The starting design was an antibody Fv, modelled against a MoaD/ThiS family protein from Halobacteriales.

Target sequence: MRTEFVLRGTLADAVDAGAEAVSLERDVAGETVGAAVETLTDAYPALEPLVLDSKGRLRAHLALRRDGEDVRDGAWLATPLAAGERLELEPGTKGGC

Starting design: VH: QVQLQQPGAELVKPGASVKLSCKASGYTSDRVDFHWVKQRPGRGLEWIGRIRTYSGRAKYNEKFKSKATLTVDKPSSTAYMQLSSLTSEDSAVYYCARFDMYDDSDEEYWGQGTTVTVSS VL: QAVVTQESALTTSPGETVTLTCRSSTGAIGPDNEANWVQEKPDHLFTGLIGGDFSRLPGVPARFSGSLIGNKAALTITGAQTEDEAIYFCALFTRSLIVFGGGTKLTVL

Structure prediction before any mutation:
């Protein structure tokens, strides 16, 4: 599936030095947001430690949104992926909880 | 309680293939990783690979890329490992292990292992 | 490739405190290189003990504790019991891959 990745902040900088936002398009072999994230980190290995922990979980303070909705509020990385979909990744601050 | 059920033994001929199963019961999460581990006497543990239920994607130890194929059947919560072109070096106990992949989860479960014997 | 090093064998007595260690050749164990602890008892019985956040997994006796000592993961058994005689493996996670240590055979006499 053709998928657009919008990377912000330190994620953008890791792909294009000095950038505050980067848009990338990749063909994702899979049906879920999790497959899309793996495709992205395989193509850009510098992103993996910024996006995933040592077990491959999504880092707690990273926002990953599909159509503006954080995937943690739904099916998480099992969230279905549609063709031409836009995924936004942004470093965030988890509240002091 | 999550339990991982594996067949106890498989007897196979050299050159054949075998497909090992690992059925999770008591829990139906689609946010888990299944890992496969090989144990031979005196050789410790060797990690074979893992498959993610929520992506259907596998990663392999380079040593096992041409030997093992990992799949998962989400409706039955069953992970599979196919071993191809069996030789005596493939005679071992094979374990599956399941890791829940929630943000704050650290749950980990092991199967009892399947003893594969490749007889000449 | 990472090499995970553990003591090959340790001997303790019932009631004593014993600490097993786990070292990675690639650097410090921590959030990016988490270590789990797994117990193997006779007849191939594997039981997860300690997660990468050093917490006990569900159902694990309170005498087992995990910690980070310097750059090494540690498994401490406080008040060892005869049924703790087993092989203890360190499993190091990096990028969802696992490297196992060689295992520590713990003898309780």
């Amino acid at each position: 599936m053709r998928t657009e990745f919008v990377l912000r902040g330190t994620l953008a900088d890791a792909v294009d030095a000095g950038a505050e936002a980067v848009s990338l398009e990749r063909d994702v072999a899979g049906e879920t947001v999790g497959a899309a994230v793996e495709t992205l980190t395989d193509a850009y290995p510098a992103l993996e430690p910024l996006v995933l922990d040592s077990k491959g979980r999504l880092r707690a303070h990273l926002a990953l949104r599909r159509d503006g909705e954080d995937v943690r509020d739904g099916a998480w990385l099992a969230t279905p992926l549609a063709a031409g979909e836009r995924l936004e990744l942004e470093p965030g601050t988890k509240g002091g909880c | 309680q999550v339990q991982l059920q594996q067949p106890g033994a498989e007897l196979v001929k050299p050159g054949a293939s075998v497909k090992l199963s690992c059925k999770a019961s008591g829990y139906t999460s689609d946010r888990v990783d299944f890992h496969w581990v090989k144990q031979r006497p005196g050789r410790g543990l060797e990690w074979i690979g893992r498959i993610r239920t929520y992506s259907g994607r596998a990663k392999y130890n380079e040593k096992f890329k041409s030997k093992a194929t990992l799949t998962v059947d989400k409706p039955s919560s069953t992970a599979y490992m196919q071993l191809s072109s069996l030789t005596s070096e493939d005679s071992a106990v094979y374990y599956c292990a399941r890791f829940d992949m929630y943000d704050d989860s650290d749950e980990e479960y092991w199967g009892q292992g399947t003893t594969v014997t490749v007889s000449s | 490739q990472a090499v995970v090093t553990q003591e090959s064998a340790l001997t303790t007595s019932p009631g004593e405190t014993v600490t097993l260690t786990c070292r990675s050749s690639t650097g410090a164990i921590g959030p990016d290189n988490e270590a789990n602890w797994v117990q193997e008892k006779p007849d191939h019985l594997f039981t997860g003990l300690i997660g990468g956040d050093f917490s006990r997994l569900p159902g694990v006796p309170a005498r087992f504790s995990g910690s980070l000592i310097g750059n090494k993961a540690a498994l401490t058994i406080t008040g060892a019991q005869t049924e703790d005689e087993a092989i203890y493996f360190c499993a190091l996670f990096t990028r969802s891959l696992i490297v196992f240590g060689g295992g520590t055979k713990l003898t309780v006499l």

HC and LC mark the binder's heavy and light chains, each numbered sequentially; unprefixed residues are the target's. CDR-H3, CDR-L1 and CDR-L3 surrounded the target loop running from Ser54 to Arg59, and CDR-H3 also reached Arg72 and Trp76. CDR-H2 lay against the helix bearing Glu38 and Asp42, while CDR-H1 met Gly74 and Trp76. All structures and outcomes here came from prediction, and none was measured at the bench.

The first mutant was HC F99Q+D103E, in CDR-H3. HC Phe99 had no stable target contact, while HC Asp103 formed a salt bridge with Arg72 and a hydrogen bond to Trp76. Predicted binding improved, and this mutant became the current lead. HC Gln99 packed on Lys55, and HC Glu103 kept the Arg72 bridge without the Trp76 bond. A polar amide may suit the charged surroundings of Lys55 better than a phenyl ring, though neither mutation was tested alone.

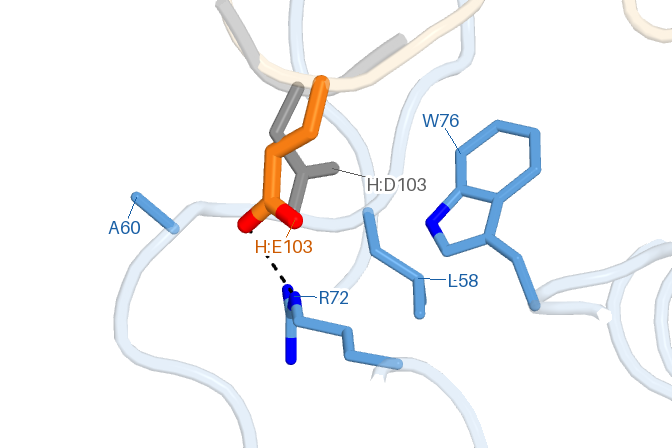
HC D103E near Leu58, Ala60, Arg72 and Trp76, with the old side chain gray, the new one orange and target residues blue. Dashes in these pictures mark polar contacts in a single prediction; only those that persist from model to model count as bonds in the text.

HC Y102F removed the hydroxyl from a CDR-H3 tyrosine that only grazed Arg57. The mutation was predicted to spare affinity, and the current lead stayed. HC Phe102 brushed Arg57 and Trp76, suggesting that the hydroxyl contributed little.

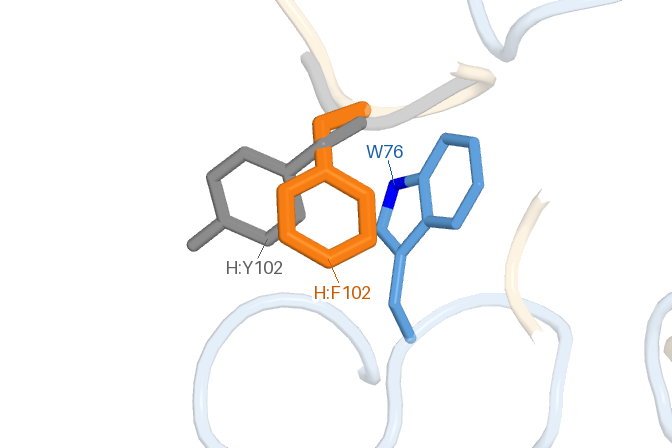
HC Y102F beside Trp76.

CDR-H2 was altered by HC R52P+Y54L. HC Arg52 had paired with Glu38 and hydrogen-bonded to the Lys55 backbone. HC Tyr54 had packed on Gly34, Trp76, Leu77 and Ala78, its backbone bonding to Thr32. The modelled grip loosened. HC Pro52 merely packed on Glu38, and HC Leu54 skimmed the surface around Gly34. Proline offers neither a charge nor a hydrogen-bond donor, and leucine lacks the ring's reach, so either could have been responsible.

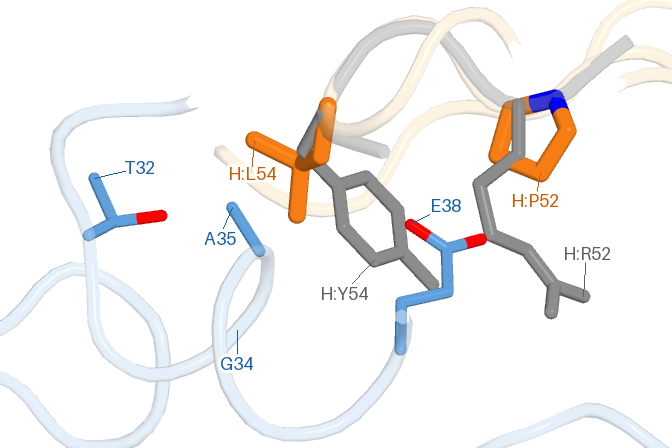
HC R52P+Y54L near Thr32, Gly34, Ala35 and Glu38, with the old binder laid onto the new pose.

HC Y54Q changed that tyrosine alone, replacing the ring lodged between Gly34 and Trp76 to Ala78. Computed binding worsened. HC Gln54 retained only the Leu77 contact, and the backbone bond to Thr32 disappeared. This largely nonpolar patch appeared to prefer a broad aromatic face to a flexible amide.

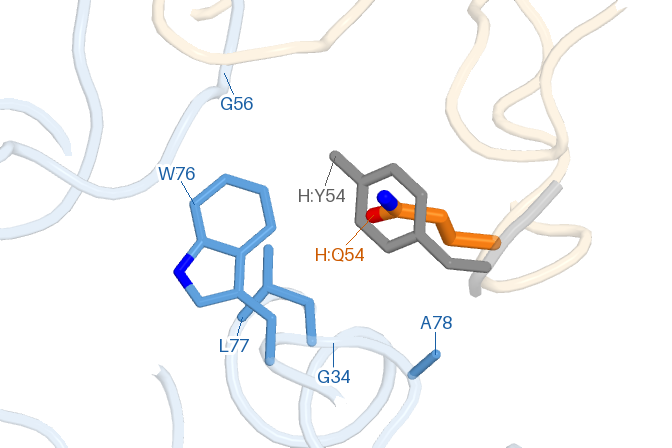
HC Y54Q with Gly34, Gly56, Trp76, Leu77 and Ala78.

Next came HC Y102L + LC P31M+N36R. HC Tyr102 and LC Pro31 lightly touched Arg57 and Ser54, respectively, and LC Asn36 hydrogen-bonded to Lys55. The mutations severely compromised predicted affinity. No reliable docking emerged, so there were no contacts to interpret. A bulky, positive arginine beside Lys55 was a plausible cause, but the other mutations could not be excluded.

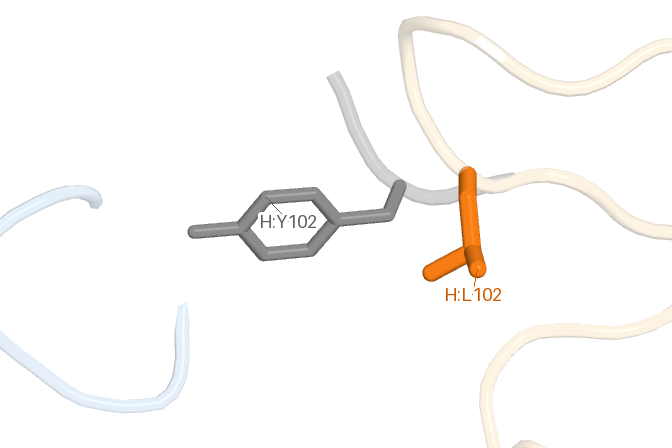
HC Y102L, with no target residue close enough to draw.

The binder was then altered by HC M101T + LC E34V+F93W. HC Met101 had packed on Gly56 and Arg57, and LC Phe93 on Ser54 and Lys55. LC Glu34 had hydrogen-bonded to Ser54 and formed salt bridges with Lys55 and Arg57. The predicted hold weakened. LC Trp93 kept the same neighbours, but HC Thr101 hardly reached Arg57 and LC Val34 only packed on Lys55. Lost packing and lost polar bonds along this loop may both have mattered.

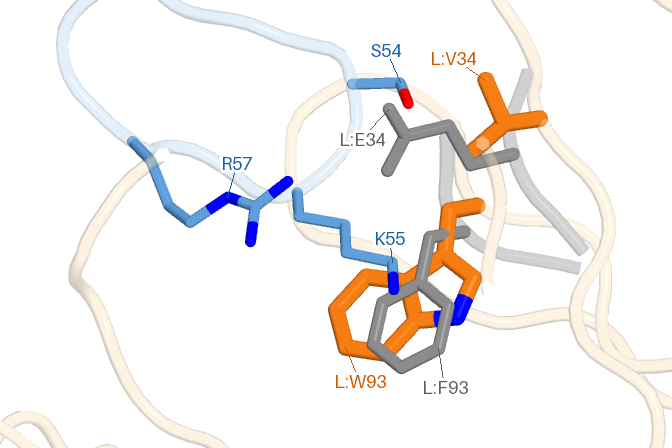
LC E34V+F93W beside Ser54, Lys55 and Arg57.

LC D32A+R95T replaced a CDR-L1 aspartate paired with Arg59 and a CDR-L3 arginine packed on Glu48. Binding was predicted to worsen. LC Thr95 still touched Glu48, but LC Ala32 made no lasting contact, and LC Glu34 lost its salt bridges too. Weaker charge pairing with the basic loop was a likely cause, although removing a positive charge near Glu48 may have contributed.

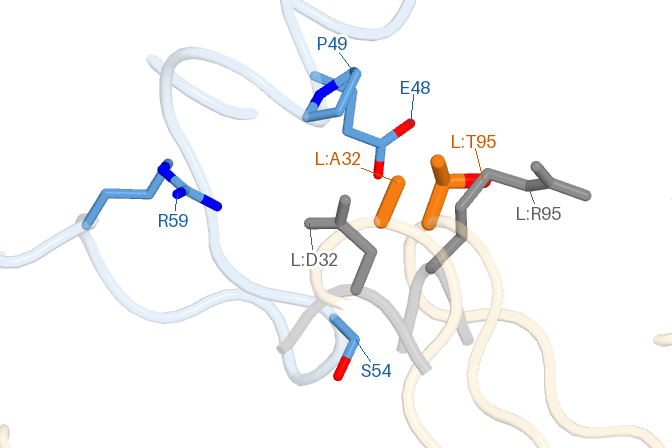
LC D32A+R95T with Glu48, Pro49, Ser54 and Arg59.

HC F34Y+D106E + LC E34S followed. HC Phe34, in CDR-H1, had no regular target contact. HC Asp106 and LC Glu34 both paired with Lys55 and Arg57, and the latter also bonded to Ser54. The mutations boosted predicted affinity, making this the current lead. HC Glu106 kept its salt bridges, LC Ser34 kept only the Ser54 bond, and HC Tyr34 stayed off the target. LC Arg95 regained a backbone bond to Ser54 seen in the starting design. The longer HC Glu106 may have served the basic pair adequately by itself, but the contacts did not clearly explain the gain.

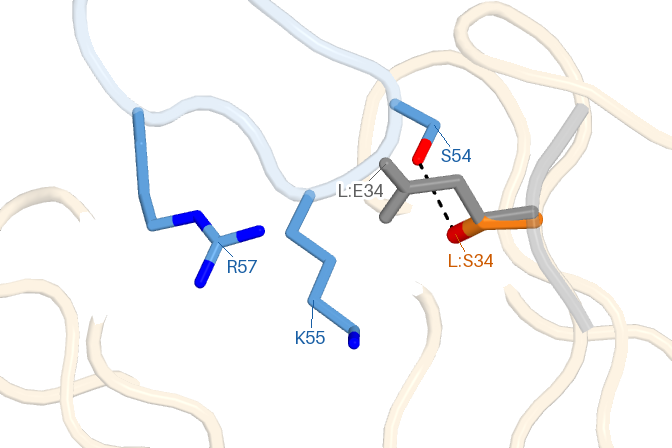
LC E34S beside Ser54, Lys55 and Arg57.

HC D30S+K59L+D104N removed charges from all three heavy-chain CDRs. HC Asp30 had no steady partner, HC Lys59 paired with Asp42, and HC Asp104 grazed Arg57. The computed grip slackened. None of the replacements engaged the target consistently, and HC Tyr54 lost its contacts with Thr32 and Leu77. Poorer charge matching or this shift in CDR-H2 could have accounted for the decline.

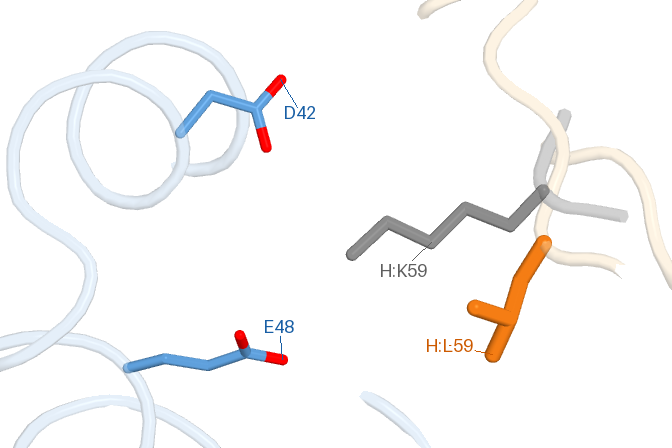
HC K59L near Asp42 and Glu48.

HC R31N shortened a CDR-H1 side chain that lay against Trp76. Predicted binding improved greatly, and the mutant became the current lead. HC Asn31 hydrogen-bonded to the backbone of Ala75, Leu77 and Ala78. A short amide, able to both donate and accept hydrogen bonds, probably fitted this exposed backbone better than a long cation. HC Arg57 also exchanged its salt bridges with Glu38 and Asp42 for hydrogen bonds to Thr39 and the Ala29 and Ala35 backbone. HC Lys59 let go of Asp42 as well, so pairing with that acid seemed dispensable.

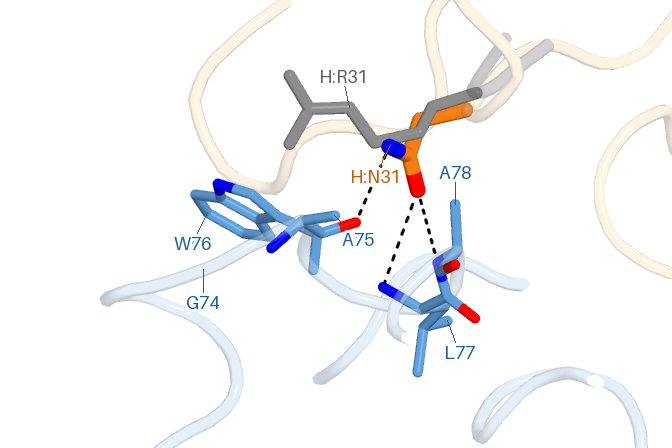
HC R31N with Gly74, Ala75, Trp76, Leu77 and Ala78.

LC R95K exchanged an arginine that now packed on Glu48, formed a salt bridge with it and bonded backbone to backbone with Ser54. The mutation left predicted affinity about the same and was not carried forward. LC Lys95 kept the packing and backbone bond but lost the bridge, while HC Arg57 regained one with Glu38. Either the Glu48 bridge mattered little or the exchange balanced out.

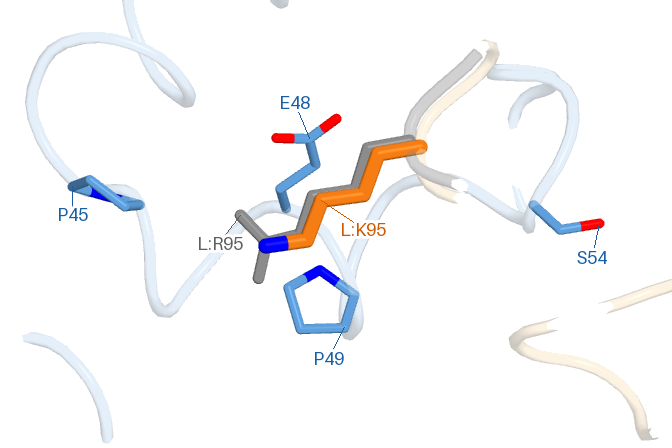
LC R95K near Pro45, Glu48, Pro49 and Ser54.

The current lead was next altered by HC M101L + LC R95K, changing the methionine on Gly56 and Arg57 along with the arginine at Glu48 and Ser54. Its modelled grip stayed as it was, and neither mutation was kept. HC Leu101 packed on Arg57 alone, LC Lys95 behaved as before, and HC Lys59 picked up Glu48. Since LC R95K had been neutral alone, leucine appeared to be an adequate hydrophobic substitute for methionine.

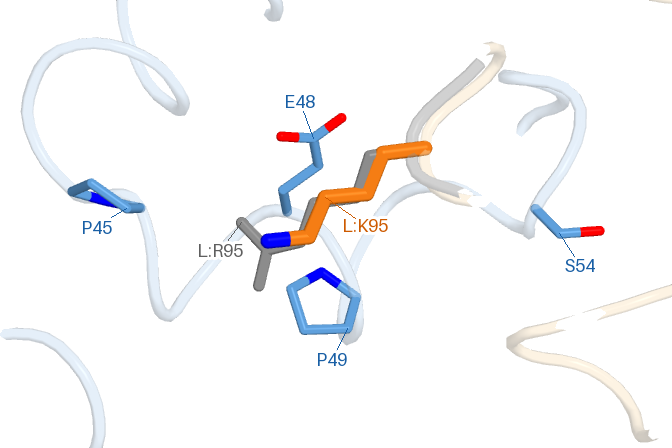
LC R95K in the double mutant, with Pro45, Glu48, Pro49 and Ser54.

LC P31E+S34E put acids into CDR-L1, where LC Pro31 brushed Ser54 and Arg59 and LC Ser34 bonded to Ser54. Predicted binding held, leaving the current lead in place. LC Glu31 paired with Arg59, and LC Glu34 paired with Arg57 while still bonding to Ser54. However, LC Glu34 also sat close to Asp53, and that repulsion may have offset the new attractions.

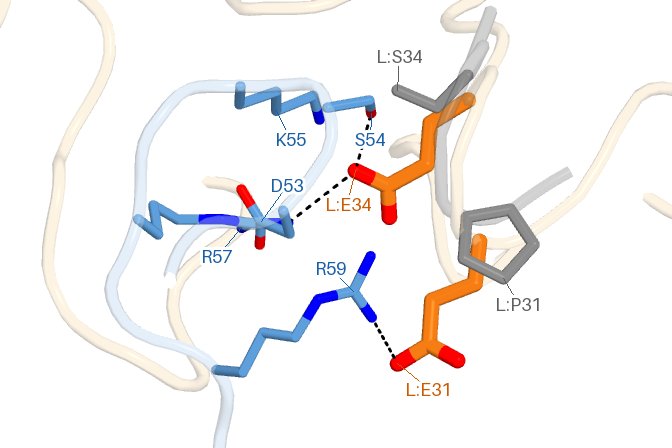
LC P31E+S34E with Asp53, Ser54, Lys55, Arg57 and Arg59.

LC S34E alone restored the original glutamate in place of the serine bonded to Ser54. The mutation had little effect on computed affinity and was not retained. LC Glu34 again contacted Ser54 and Arg57 while approaching Asp53. The comparison suggested that LC Glu31 had added little, and that the earlier gain from HC F34Y+D106E + LC E34S may have owed more to the heavy chain.

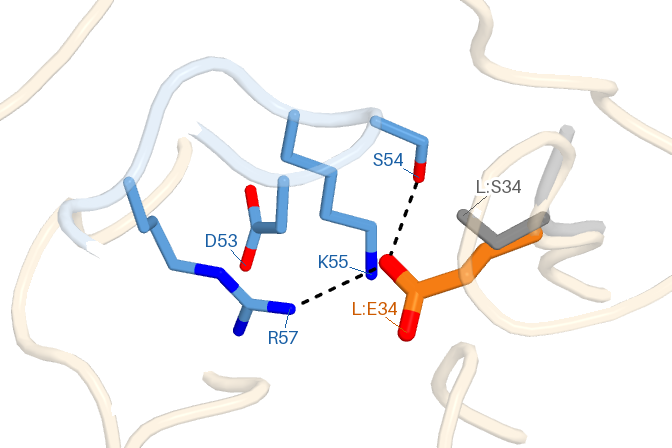
LC S34E with Asp53, Ser54, Lys55 and Arg57.

CDR-H3 was altered by HC M101A, which trimmed the side chain resting on Gly56 and Arg57 to a methyl group. The predicted grip loosened. HC Ala101 made a backbone hydrogen bond to Trp76 but lost that packing, and HC Gln99 came off Lys55. With leucine tolerated and threonine present in a weaker mutant, the position seemed to need a sizeable hydrophobic side chain.

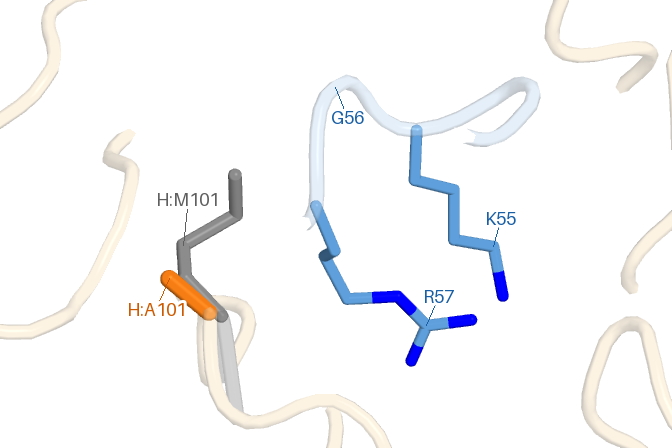
HC M101A beside Lys55, Gly56 and Arg57.

In HC D33S + LC S34E+T94H, the original HC Asp33 had grazed Lys55, LC Ser34 had bonded to Ser54, and LC Thr94 had just reached Ser54. Binding was predicted to hold, and the current lead was unchanged. HC Ser33 lost steady contact, LC His94 remained marginal, and LC Glu34 again combined Ser54 and Arg57 contacts with proximity to Asp53. The two peripheral positions appeared to tolerate these changes.

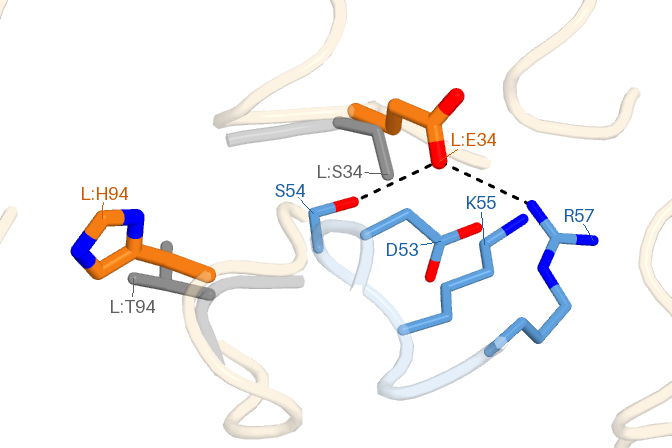
LC S34E+T94H with Asp53, Ser54, Lys55 and Arg57.

The best design overall carried HC R31N+F34Y+F99Q+D103E+D106E + LC E34S. It had a confidently modelled interface and was predicted to bind far better than the starting design.

Final design: VH: QVQLQQPGAELVKPGASVKLSCKASGYTSDNVDYHWVKQRPGRGLEWIGRIRTYSGRAKYNEKFKSKATLTVDKPSSTAYMQLSSLTSEDSAVYYCARQDMYEDSEEEYWGQGTTVTVSS VL: QAVVTQESALTTSPGETVTLTCRSSTGAIGPDNSANWVQEKPDHLFTGLIGGDFSRLPGVPARFSGSLIGNKAALTITGAQTEDEAIYFCALFTRSLIVFGGGTKLTVL

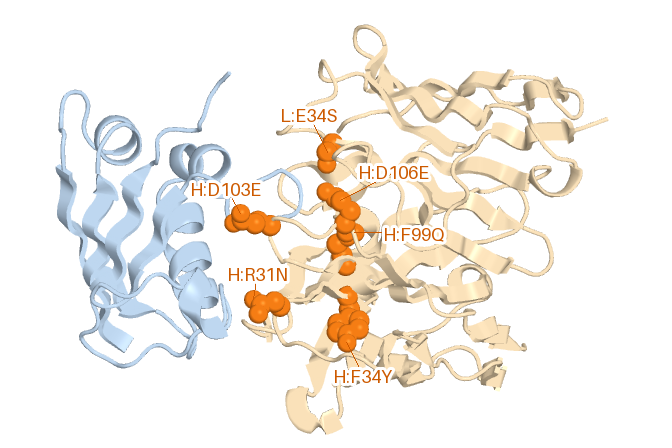
The whole final complex, with the target pale blue, the binder pale orange and side chains that differ from the start as orange spheres.

For this target, the predictions most clearly favored a short amide at HC 31 for the backbone of Ala75, Leu77 and Ala78, tyrosine at HC 54 against Gly34, Leu77 and Ala78, and methionine or leucine at HC 101 against Arg57. The best design also matched the target's charges, though these roles were not isolated: HC Glu106 met Lys55 and Arg57, HC Glu103 met Arg72, LC Asp32 met Arg59, and HC Arg52 met Glu38. HC Gln99, LC Asn36 and LC Phe93 surrounded Lys55. Serine or glutamate at LC 34 supplied a hydrogen bond to Ser54, and arginine or lysine served at LC 95 beside Glu48.

The predictions argued against losing the ring at HC 54 or shrinking HC 101. Proline at HC 52, arginine at LC 36, valine at LC 34 and alanine at LC 32 appeared only in unfavorable combinations and remained suspect. Extra CDR-L1 acids brought no predicted gain, so a new salt bridge was not enough by itself, particularly with Asp53 nearby.